The target is a DUF2267 domain-containing protein from Streptomyces.

Target sequence: MQHDEFIGKVQALTRLPDRGTSERATRAVLSTLAERLPAGLAGHVAAQLPPTLAAPMRQTASGERFDLTTFAGRIAGRAETDEDAAVREAAAVLEVLDAALTPELTEKLAAALPRDIGGLLPVGRADDTD

Starting binder sequence: MSRRERERLARIRALEFRLRALKIVIDIEREMLAASSSRRERRRIRREIRAYQEHLRDTIAELRRVKAQ

Computed backbone of the complex, before any changes:
């Protein structure tokens, strides 16, 4: 999936007003997601994304542990929005990410996330990982 | 207020946030379903909505349990 398609899908699902706002929200979600992932897995996810979306993930990968409340709060700060909008942005990015990644990688992603964050991924629901 | 009561209230707030998050995700899935013309895609989306609704019910049950403590 190319950069413009990814951002366009995120914009449609979030109803954000323009491309630039949608890119900020996407970067905010991907960088915050990468912070929650083991660096190896964040690298595998980044490898299946366009370079512009891969770069923020590679820069922030750390394996830090936090819950959905912290996840949403960081996204809200980085995207300059409130926490409910941040949840919508996160869910939209994860939906598009699920469509952009191989099923095997998406399943590994859902398994690596805590139940509350992983439950936002479409595939995580089918795996009964909660 | 005790440490135990602060922890219980923090758990309640986290579960309430999770409820709001699941409702937002279900809304996104319903919008995708309404926009889909593919029979295969609509079937996939319906399965996903059912799974999210199950997580929503489980979260409600957990919230009730914590509030009853």
């Amino acid at each position: 999936m190319q950069h413009d398609e990814f951002i366009g899908k995120v914009q449609a699902l979030t109803r954000l007003p323009d491309r630039g706002t949608s890119e900020r929200a996407t970067r905010a979600v991907l960088s915050t997601l990468a912070e929650r992932l083991p660096a190896g897995l964040a690298g595998h996810v980044a490898a299946q994304l366009p370079p512009t979306l891969a770069a923020p993930m590679r820069q922030t990968a750390s394996g830090e542990r936090f819950d959905l409340t912290t996840f949403a709060g960081r996204i809200a700060g980085r995207a300059e929005t409130d926490e409910d909008a941040a949840v919508r942005e996160a869910a939209a990015v994860l939906e598009v990410l699920d469509a952009a990644l191989t099923p095997e990688l998406t399943e590994k992603l859902a398994a690596a996330l805590p139940r509350d964050i992983g439950g936002l991924l479409p595939v995580g629901r089918a795996d009964d990982t909660d | 207020m005790s440490r135990r009561e602060r922890e219980r209230l923090a758990r309640i707030r986290a579960l309430e946030f999770r409820l709001r998050a699941l409702k937002i995700v279900i809304d996104i899935e319903r919008e995708m379903l309404a926009a889909s013309s593919s029979r295969r895609e609509r079937r996939r989306i319906r399965r996903e909505i059912r799974a999210y609704q199950e997580h929503l019910r489980d979260t409600i049950a957990e919230l009730r349990r914590v509030k009853a403590q």

All structures and binding outcomes described here are computed predictions, and none is an experimental measurement.

## Step 1: A14V and I24M

Both mutations lie in binder helix 1, where Ala14 grazes target Thr69 and Ile24 packs against target Asp84, Val87 and Arg88. The result is a large predicted loss, and the starting design remains the parent. The variant cannot be placed reliably on the target. Losing the branched isoleucine is the likelier cause, given its broader contacts, but the mutations are not tested separately.

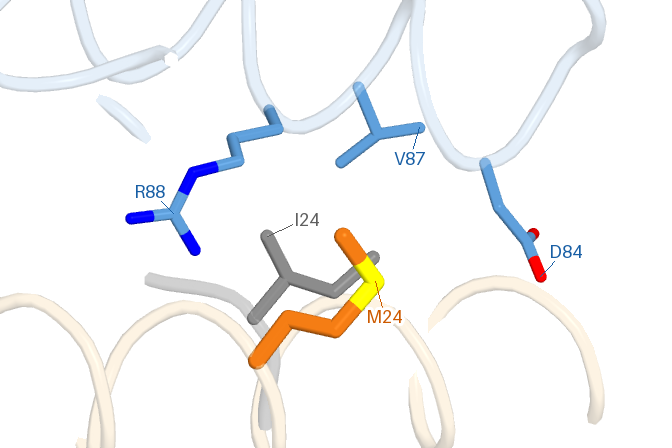
I24M laid onto the parent's pose, with the old side chain gray, the new one orange, and target Asp84, Val87 and Arg88 blue. These views use one predicted model apiece and draw its polar contacts as dashes; the discussion ignores those that don't recur across predictions.

## Step 2: R18T

Arg18, in binder helix 1, makes only marginal contact with target Leu68 and Asp116. With threonine here, predicted binding is greatly improved, and R18T is carried forward. Thr18 touches the same residues just as lightly. Elsewhere, binder Arg44 gains a salt bridge to target Glu95, and binder Glu48 and His55 meet target Val123 and Arg115, respectively, while binder Ile28 leaves target Ala91. A smaller residue at 18 may let helix 2 settle against the target.

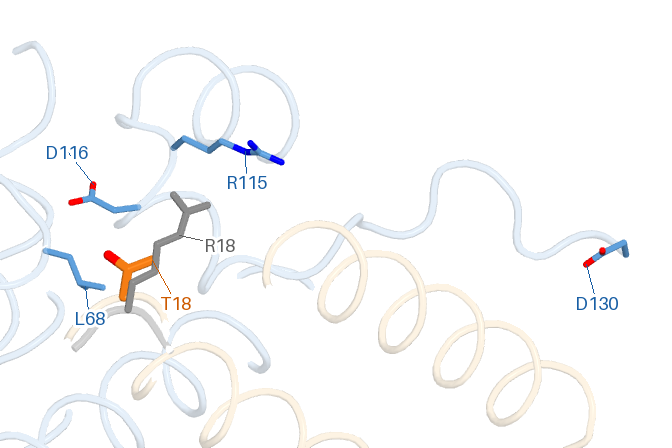
R18T with target Leu68, Arg115, Asp116 and Asp130.

## Step 3: E48T and Y52F

In binder helix 2, Glu48 rests on target Pro122 and Val123, near the like-charged Glu95, and Tyr52 hydrogen-bonds to the backbone of target Leu121. Predicted binding is essentially unchanged, so the parent is kept. Thr48 retains the packing and hydrogen-bonds to the Val123 backbone, while Phe52 trades its predecessor's hydrogen bond for packing on target Leu120 and Leu121. Any relief of charge repulsion may be offset by binder Arg44 losing its salt bridge.

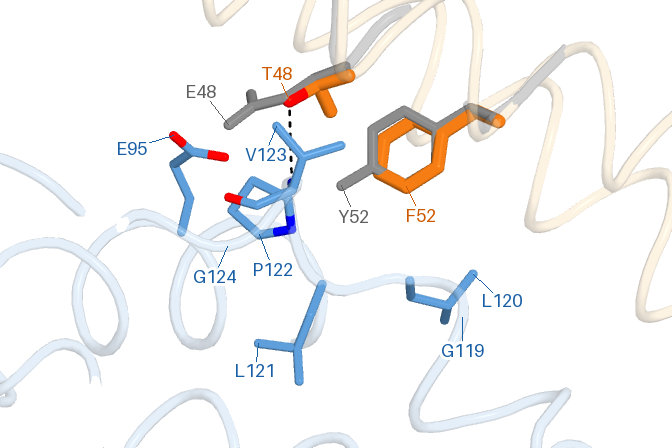
E48T and Y52F with target Glu95 and the stretch from Gly119 to Gly124.

## Step 4: L19I

Leu19, in binder helix 1, has no persistent contact with the target. The isoleucine variant is level with the parent by the score and is not retained. Ile19 also finds no partner, which probably explains the tolerance, although neighboring Thr18 now packs against target Leu68.

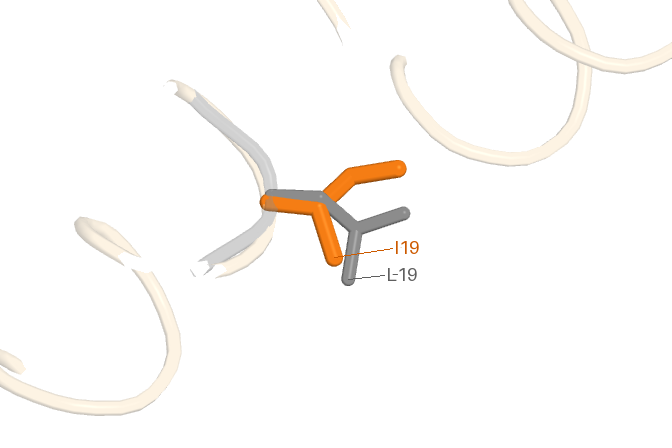
L19I, with no target residue near enough to draw.

## Step 5: H55Q

His55, in binder helix 2, lies against target Arg115. On mutation to glutamine the modelled interface deteriorates sharply, and histidine stays. Gln55 only brushes target Gly119 and Val123, and the salt bridges from binder Asp58 to target Arg115 and from binder Arg44 to target Glu95 disappear. The flat imidazole ring may hold Arg115 in position for Asp58 in a way that a flexible amide cannot.

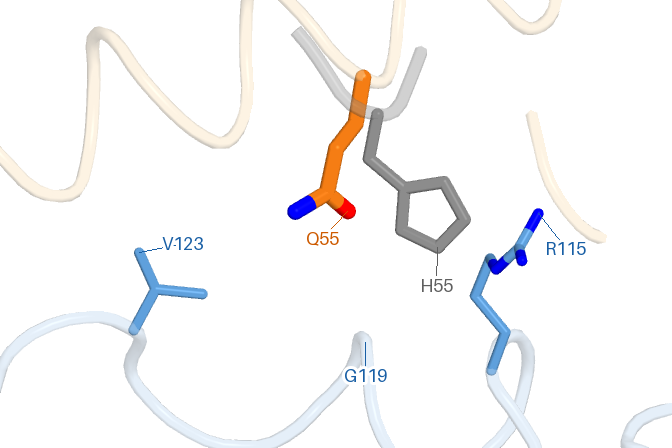
H55Q with target Arg115, Gly119 and Val123.

## Step 6: R20N and I28V

In binder helix 1, Arg20 forms a salt bridge with target Asp84, and Ile28 leans on target Arg88. There is no clear predicted gain or loss, and neither mutation is kept. Asn20 hydrogen-bonds to Asp84 and Val28 still reaches Arg88, so the shorter side chains appear to preserve enough of each interaction.

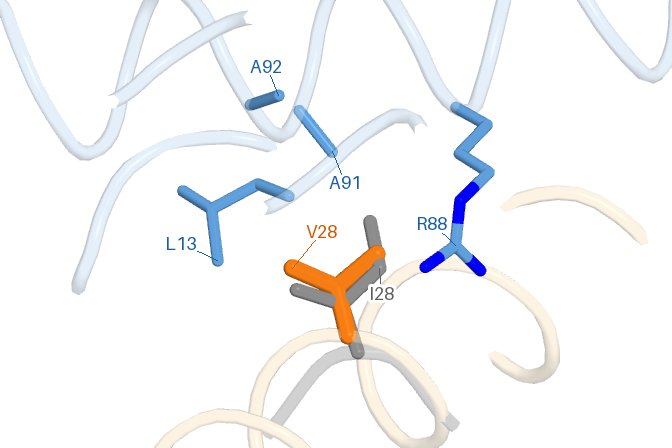
I28V with target Leu13, Arg88, Ala91 and Ala92.

## Step 7: R39N

Arg39, in binder helix 2, has no stable partner on the target. Asparagine leaves predicted binding about the same, and the parent stands. Asn39 likewise makes no lasting contact, suggesting that this charge contributes little.

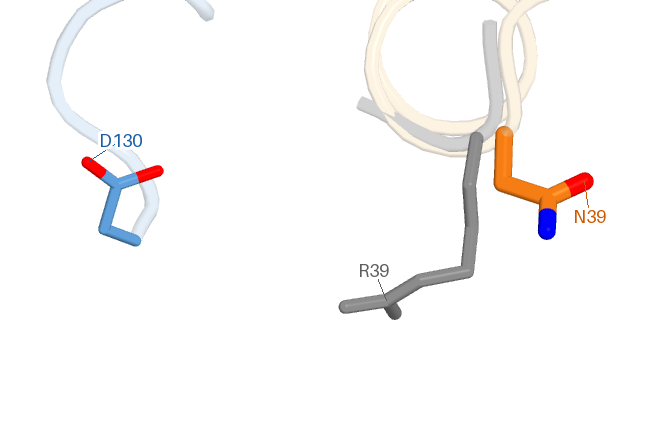
R39N with target Asp130.

## Step 8: T18I and R40N

Binder Thr18 lightly touches target Leu68 and Asp116, while Arg40, in helix 2, packs against target Asp128. The double mutant is inferior by the score and is set aside. Ile18 presses on Asp116, Asn40 holds no contact, and binder Glu48 loses its packing on target Val123. Either a larger hydrophobic group beside a carboxylate or the missing arginine contact could be responsible.

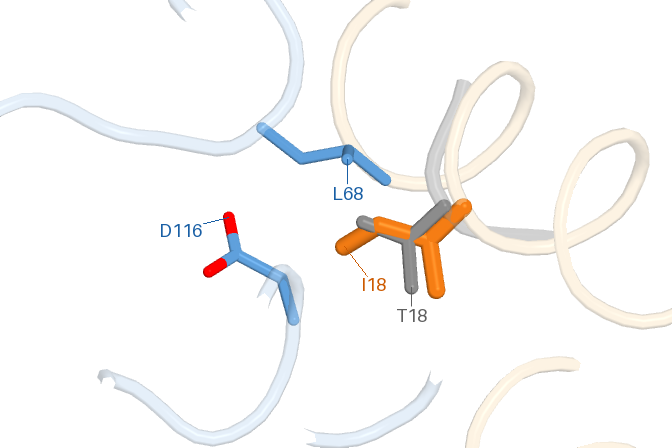
T18I with target Leu68 and Asp116.

## Step 9: I24S and M32F

Binder Ile24 sits on target Asp84, Val87 and Arg88, and Met32, farther along helix 1, contacts target Leu13 and Glu95. Predicted binding is severely reduced, and the parent is retained. No reliable binding arrangement emerges. Serine would remove most of the nonpolar surface at 24, and a rigid ring might fit poorly at 32, but their effects cannot be separated.

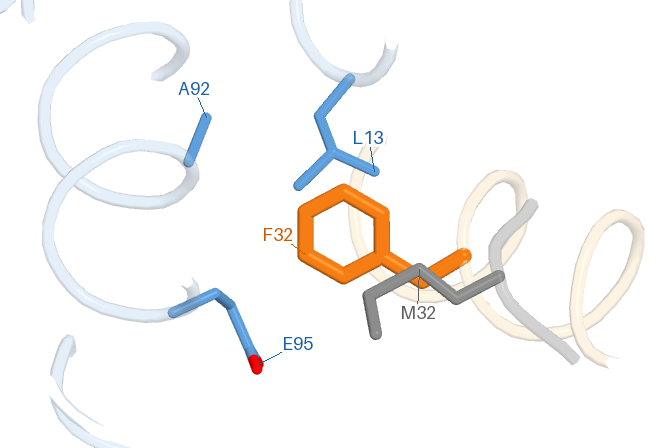
M32F with target Leu13, Ala92 and Glu95.

## Step 10: I24K and R43Y

These mutations replace binder Ile24, on the patch around target Val87, and Arg43 of helix 2, which pairs with target Asp130. A large predicted loss follows, and both are discarded. The variant's placement is too uncertain to assign contacts. Lysine would bring a positive charge beside target Val87 and Arg88, plausibly a poor match, and tyrosine cannot keep the salt bridge.

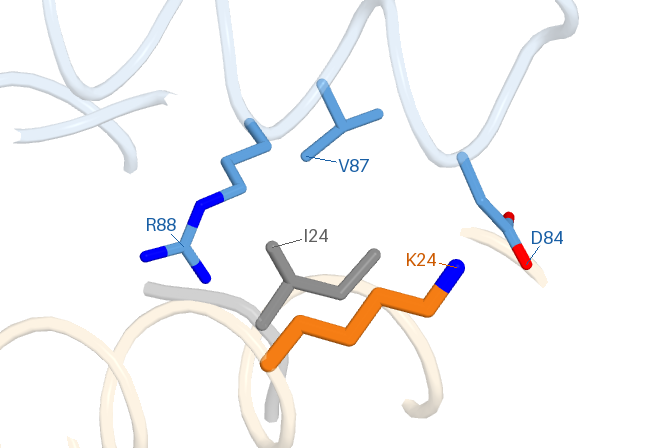
I24K laid onto the parent's pose, with target Asp84, Val87 and Arg88.

## Step 11: Y52M

Binder Tyr52 hydrogen-bonds to the backbone of target Leu121. With methionine, predicted binding is reduced, so the parent continues. Met52 merely skims target Gly119, and binder Val25 loses contact with target Leu120. Phe52 in step 3 also lacks the hydrogen bond but packs on Leu120 and Leu121, so the problem may be that methionine holds this segment by neither means.

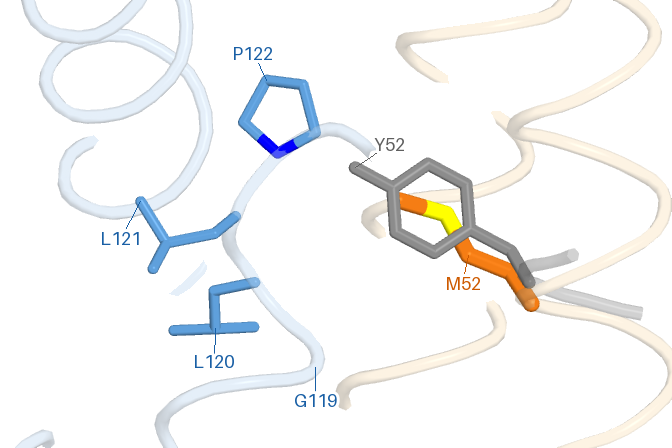
Y52M with target Gly119, Leu120, Leu121 and Pro122.

## Step 12: F17I

Phe17, in binder helix 1, nestles among target Leu68, Thr69, Ala72, Glu83 and Val87. The isoleucine variant is far inferior by the score and is dropped. Ile17 misses Ala72 and Val87, and binder Ala21, Ile24 and Met32 lose contact with target Val87, Asp84 and Leu13, respectively. New contacts from binder Arg20 and Ile28 do not compensate. The aromatic ring probably spans this pocket and thereby seats the rest of the helix.

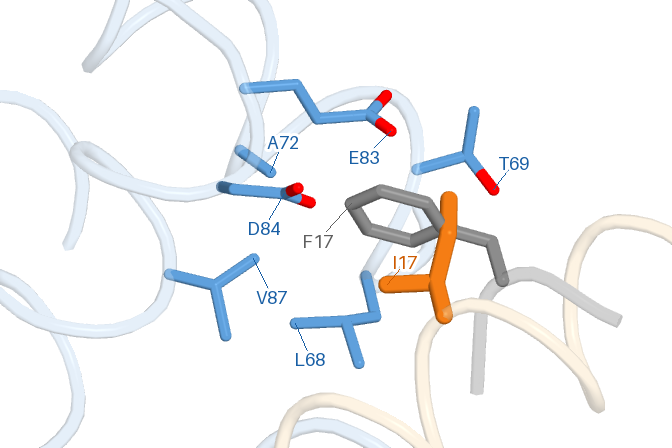
F17I with target Leu68, Thr69, Ala72, Glu83, Asp84 and Val87.

## Step 13: T18Y

Tyrosine replaces binder Thr18, which just reaches target Leu68 and Asp116. The modelled interface deteriorates, and threonine is kept. Tyr18 packs against Asp116, and binder Ala51 and Tyr52 meet target Val123. However, binder His55 and Asp58 lose their respective packing and salt bridge with target Arg115, and binder Arg44 loses its bridge to target Glu95. Together with the arginine and isoleucine variants, this suggests that bulk at 18 disturbs the seating of helix 2.

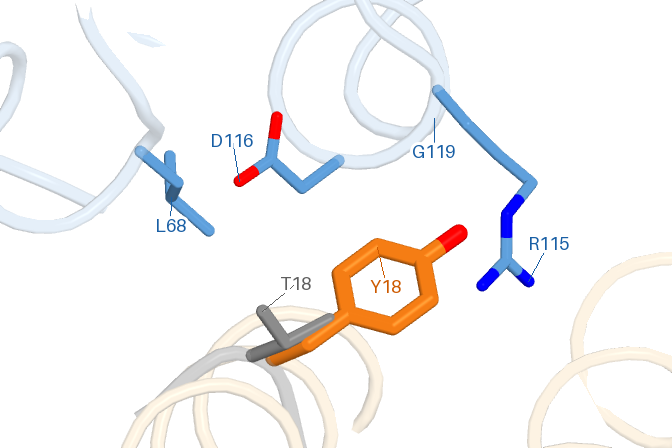
T18Y with target Leu68, Arg115, Asp116 and Gly119.

## Step 14: I28F and Y52K

Binder Ile28 contacts target Arg88, and binder Tyr52 bonds to the backbone of target Leu121. The pair yields a predicted gain and defines the new parent. Phe28 covers target Leu13, Ala91 and Ala92 as well as Arg88, while Lys52 keeps the backbone hydrogen bond and packs on target Gly119. Binder Thr18, Leu22 and Val25 also gain packing on target Leu68, Gly119 and Ala91, respectively. The ring plausibly fills a largely nonpolar hollow while lysine supplies a long hydrogen-bond donor, but neither can be credited alone.

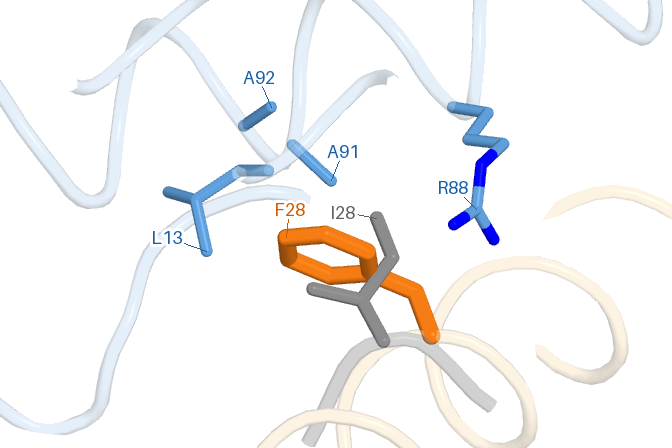
I28F with target Leu13, Arg88, Ala91 and Ala92.

## Step 15: E48S and E54R

In this parent, binder Glu48 lies near target Glu95, packs on Pro122 and Val123, and hydrogen-bonds to the Val123 backbone. Binder Glu54, also in helix 2, has no consistent contact. Predicted binding is about unchanged, and the mutations are not adopted. Ser48 gives up Pro122 but keeps the Val123 interactions, binder Arg44 adds a bond to that backbone, and Arg54 stays unengaged. Less repulsion may balance less packing.

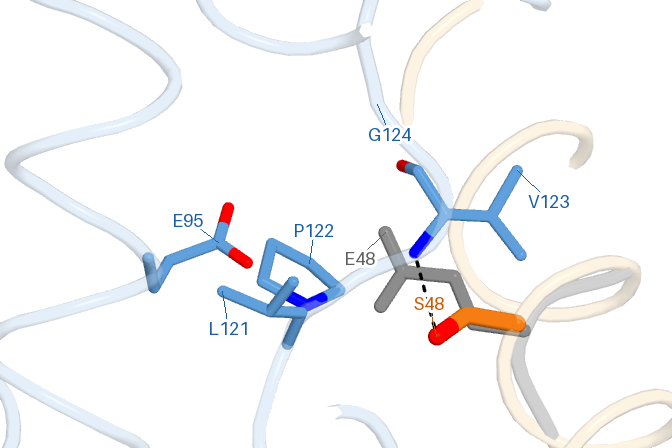
E48S with target Glu95 and the loop from Leu121 to Gly124.

## Step 16: F17L and E48F

Binder Phe17 occupies the pocket that includes target Ala72 and Val87, and binder Glu48 rests on target Pro122 and Val123. The modelled interface deteriorates greatly, leaving the parent in place. Leu17 keeps target Leu68, Thr69 and Glu83 but misses Ala72 and Val87. Phe48 packs on the loop without the hydrogen bond, and binder Glu31 loses its salt bridge to target Arg88. The resemblance to F17I points to the missing ring at 17, although E48F may contribute.

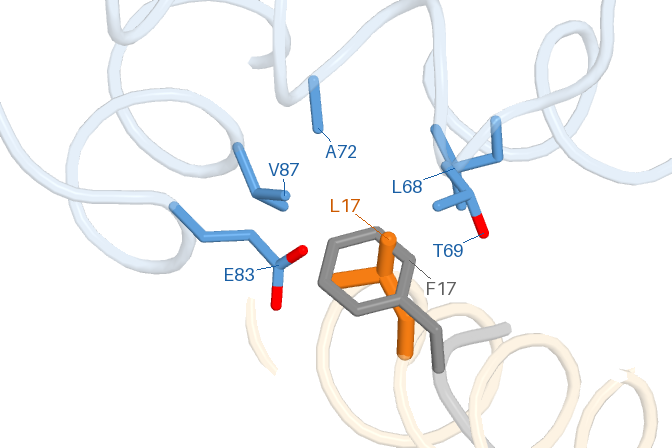
F17L with target Leu68, Thr69, Ala72, Glu83 and Val87.

## Step 17: I24N and K52N

Binder Ile24 packs on target Asp84, Val87 and Arg88, and binder Lys52 engages target Gly119 and Leu121. By the score, the variant is far inferior, and it is not kept. The binder adopts a different pose, with Asn24 hydrogen-bonding to target Glu95 and, through its backbone, to target Arg125, while Asn52 has no steady partner. Short polar residues at both sites apparently cannot sustain the original arrangement.

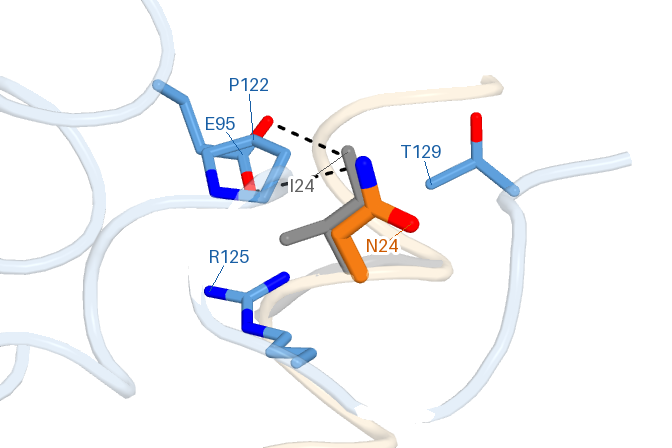
I24N with the parent laid onto the variant's pose, showing target Glu95, Pro122, Arg125 and Thr129.

## Final design and predicted preferences

The best design is that of step 14. It carries R18T, I28F and Y52K and is far superior to the start by the score, with a confidently predicted interface.

Final binder sequence: MSRRERERLARIRALEFTLRALKIVIDFEREMLAASSSRRERRRIRREIRAKQEHLRDTIAELRRVKAQ

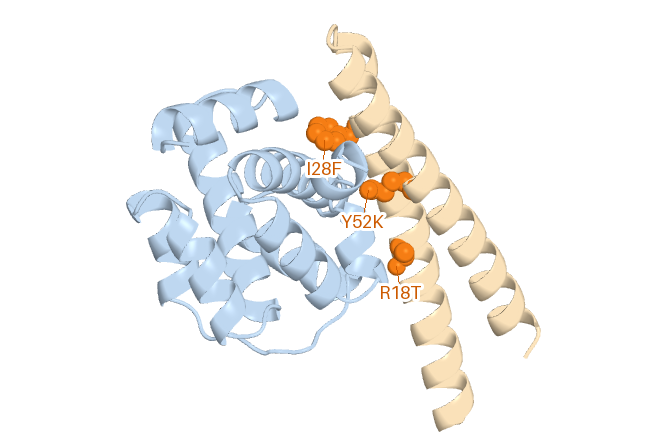
The whole final complex, with the target pale blue, the binder pale orange and side chains that differ from the start as orange spheres.

The predictions favor a hydrophobic face on binder helix 1: an aromatic ring at 17 reaching target Ala72 and Val87, isoleucine at 24 against Val87 and Arg88, and probably phenylalanine at 28 over Leu13, Ala91 and Ala92. Position 18 does best with a small residue, threonine. Around this face, binder Arg20 pairs with target Asp84, and binder Glu31 with target Arg15 and Arg88.

On helix 2, they favor His55 with Asp58 against target Arg115, and a side chain at 52 that engages target Leu121 by a hydrogen bond or aromatic packing. Binder position 48 accepts small polar residues that bond to the target's Val123 backbone, and positions 19, 39 and 54 tolerate the mutations tried.

The predictions disfavor aliphatic replacements at 17, bulk at 18, methionine at 52 and glutamine at 55. Every replacement of Ile24 also comes with a large predicted loss, although each is accompanied by a second mutation.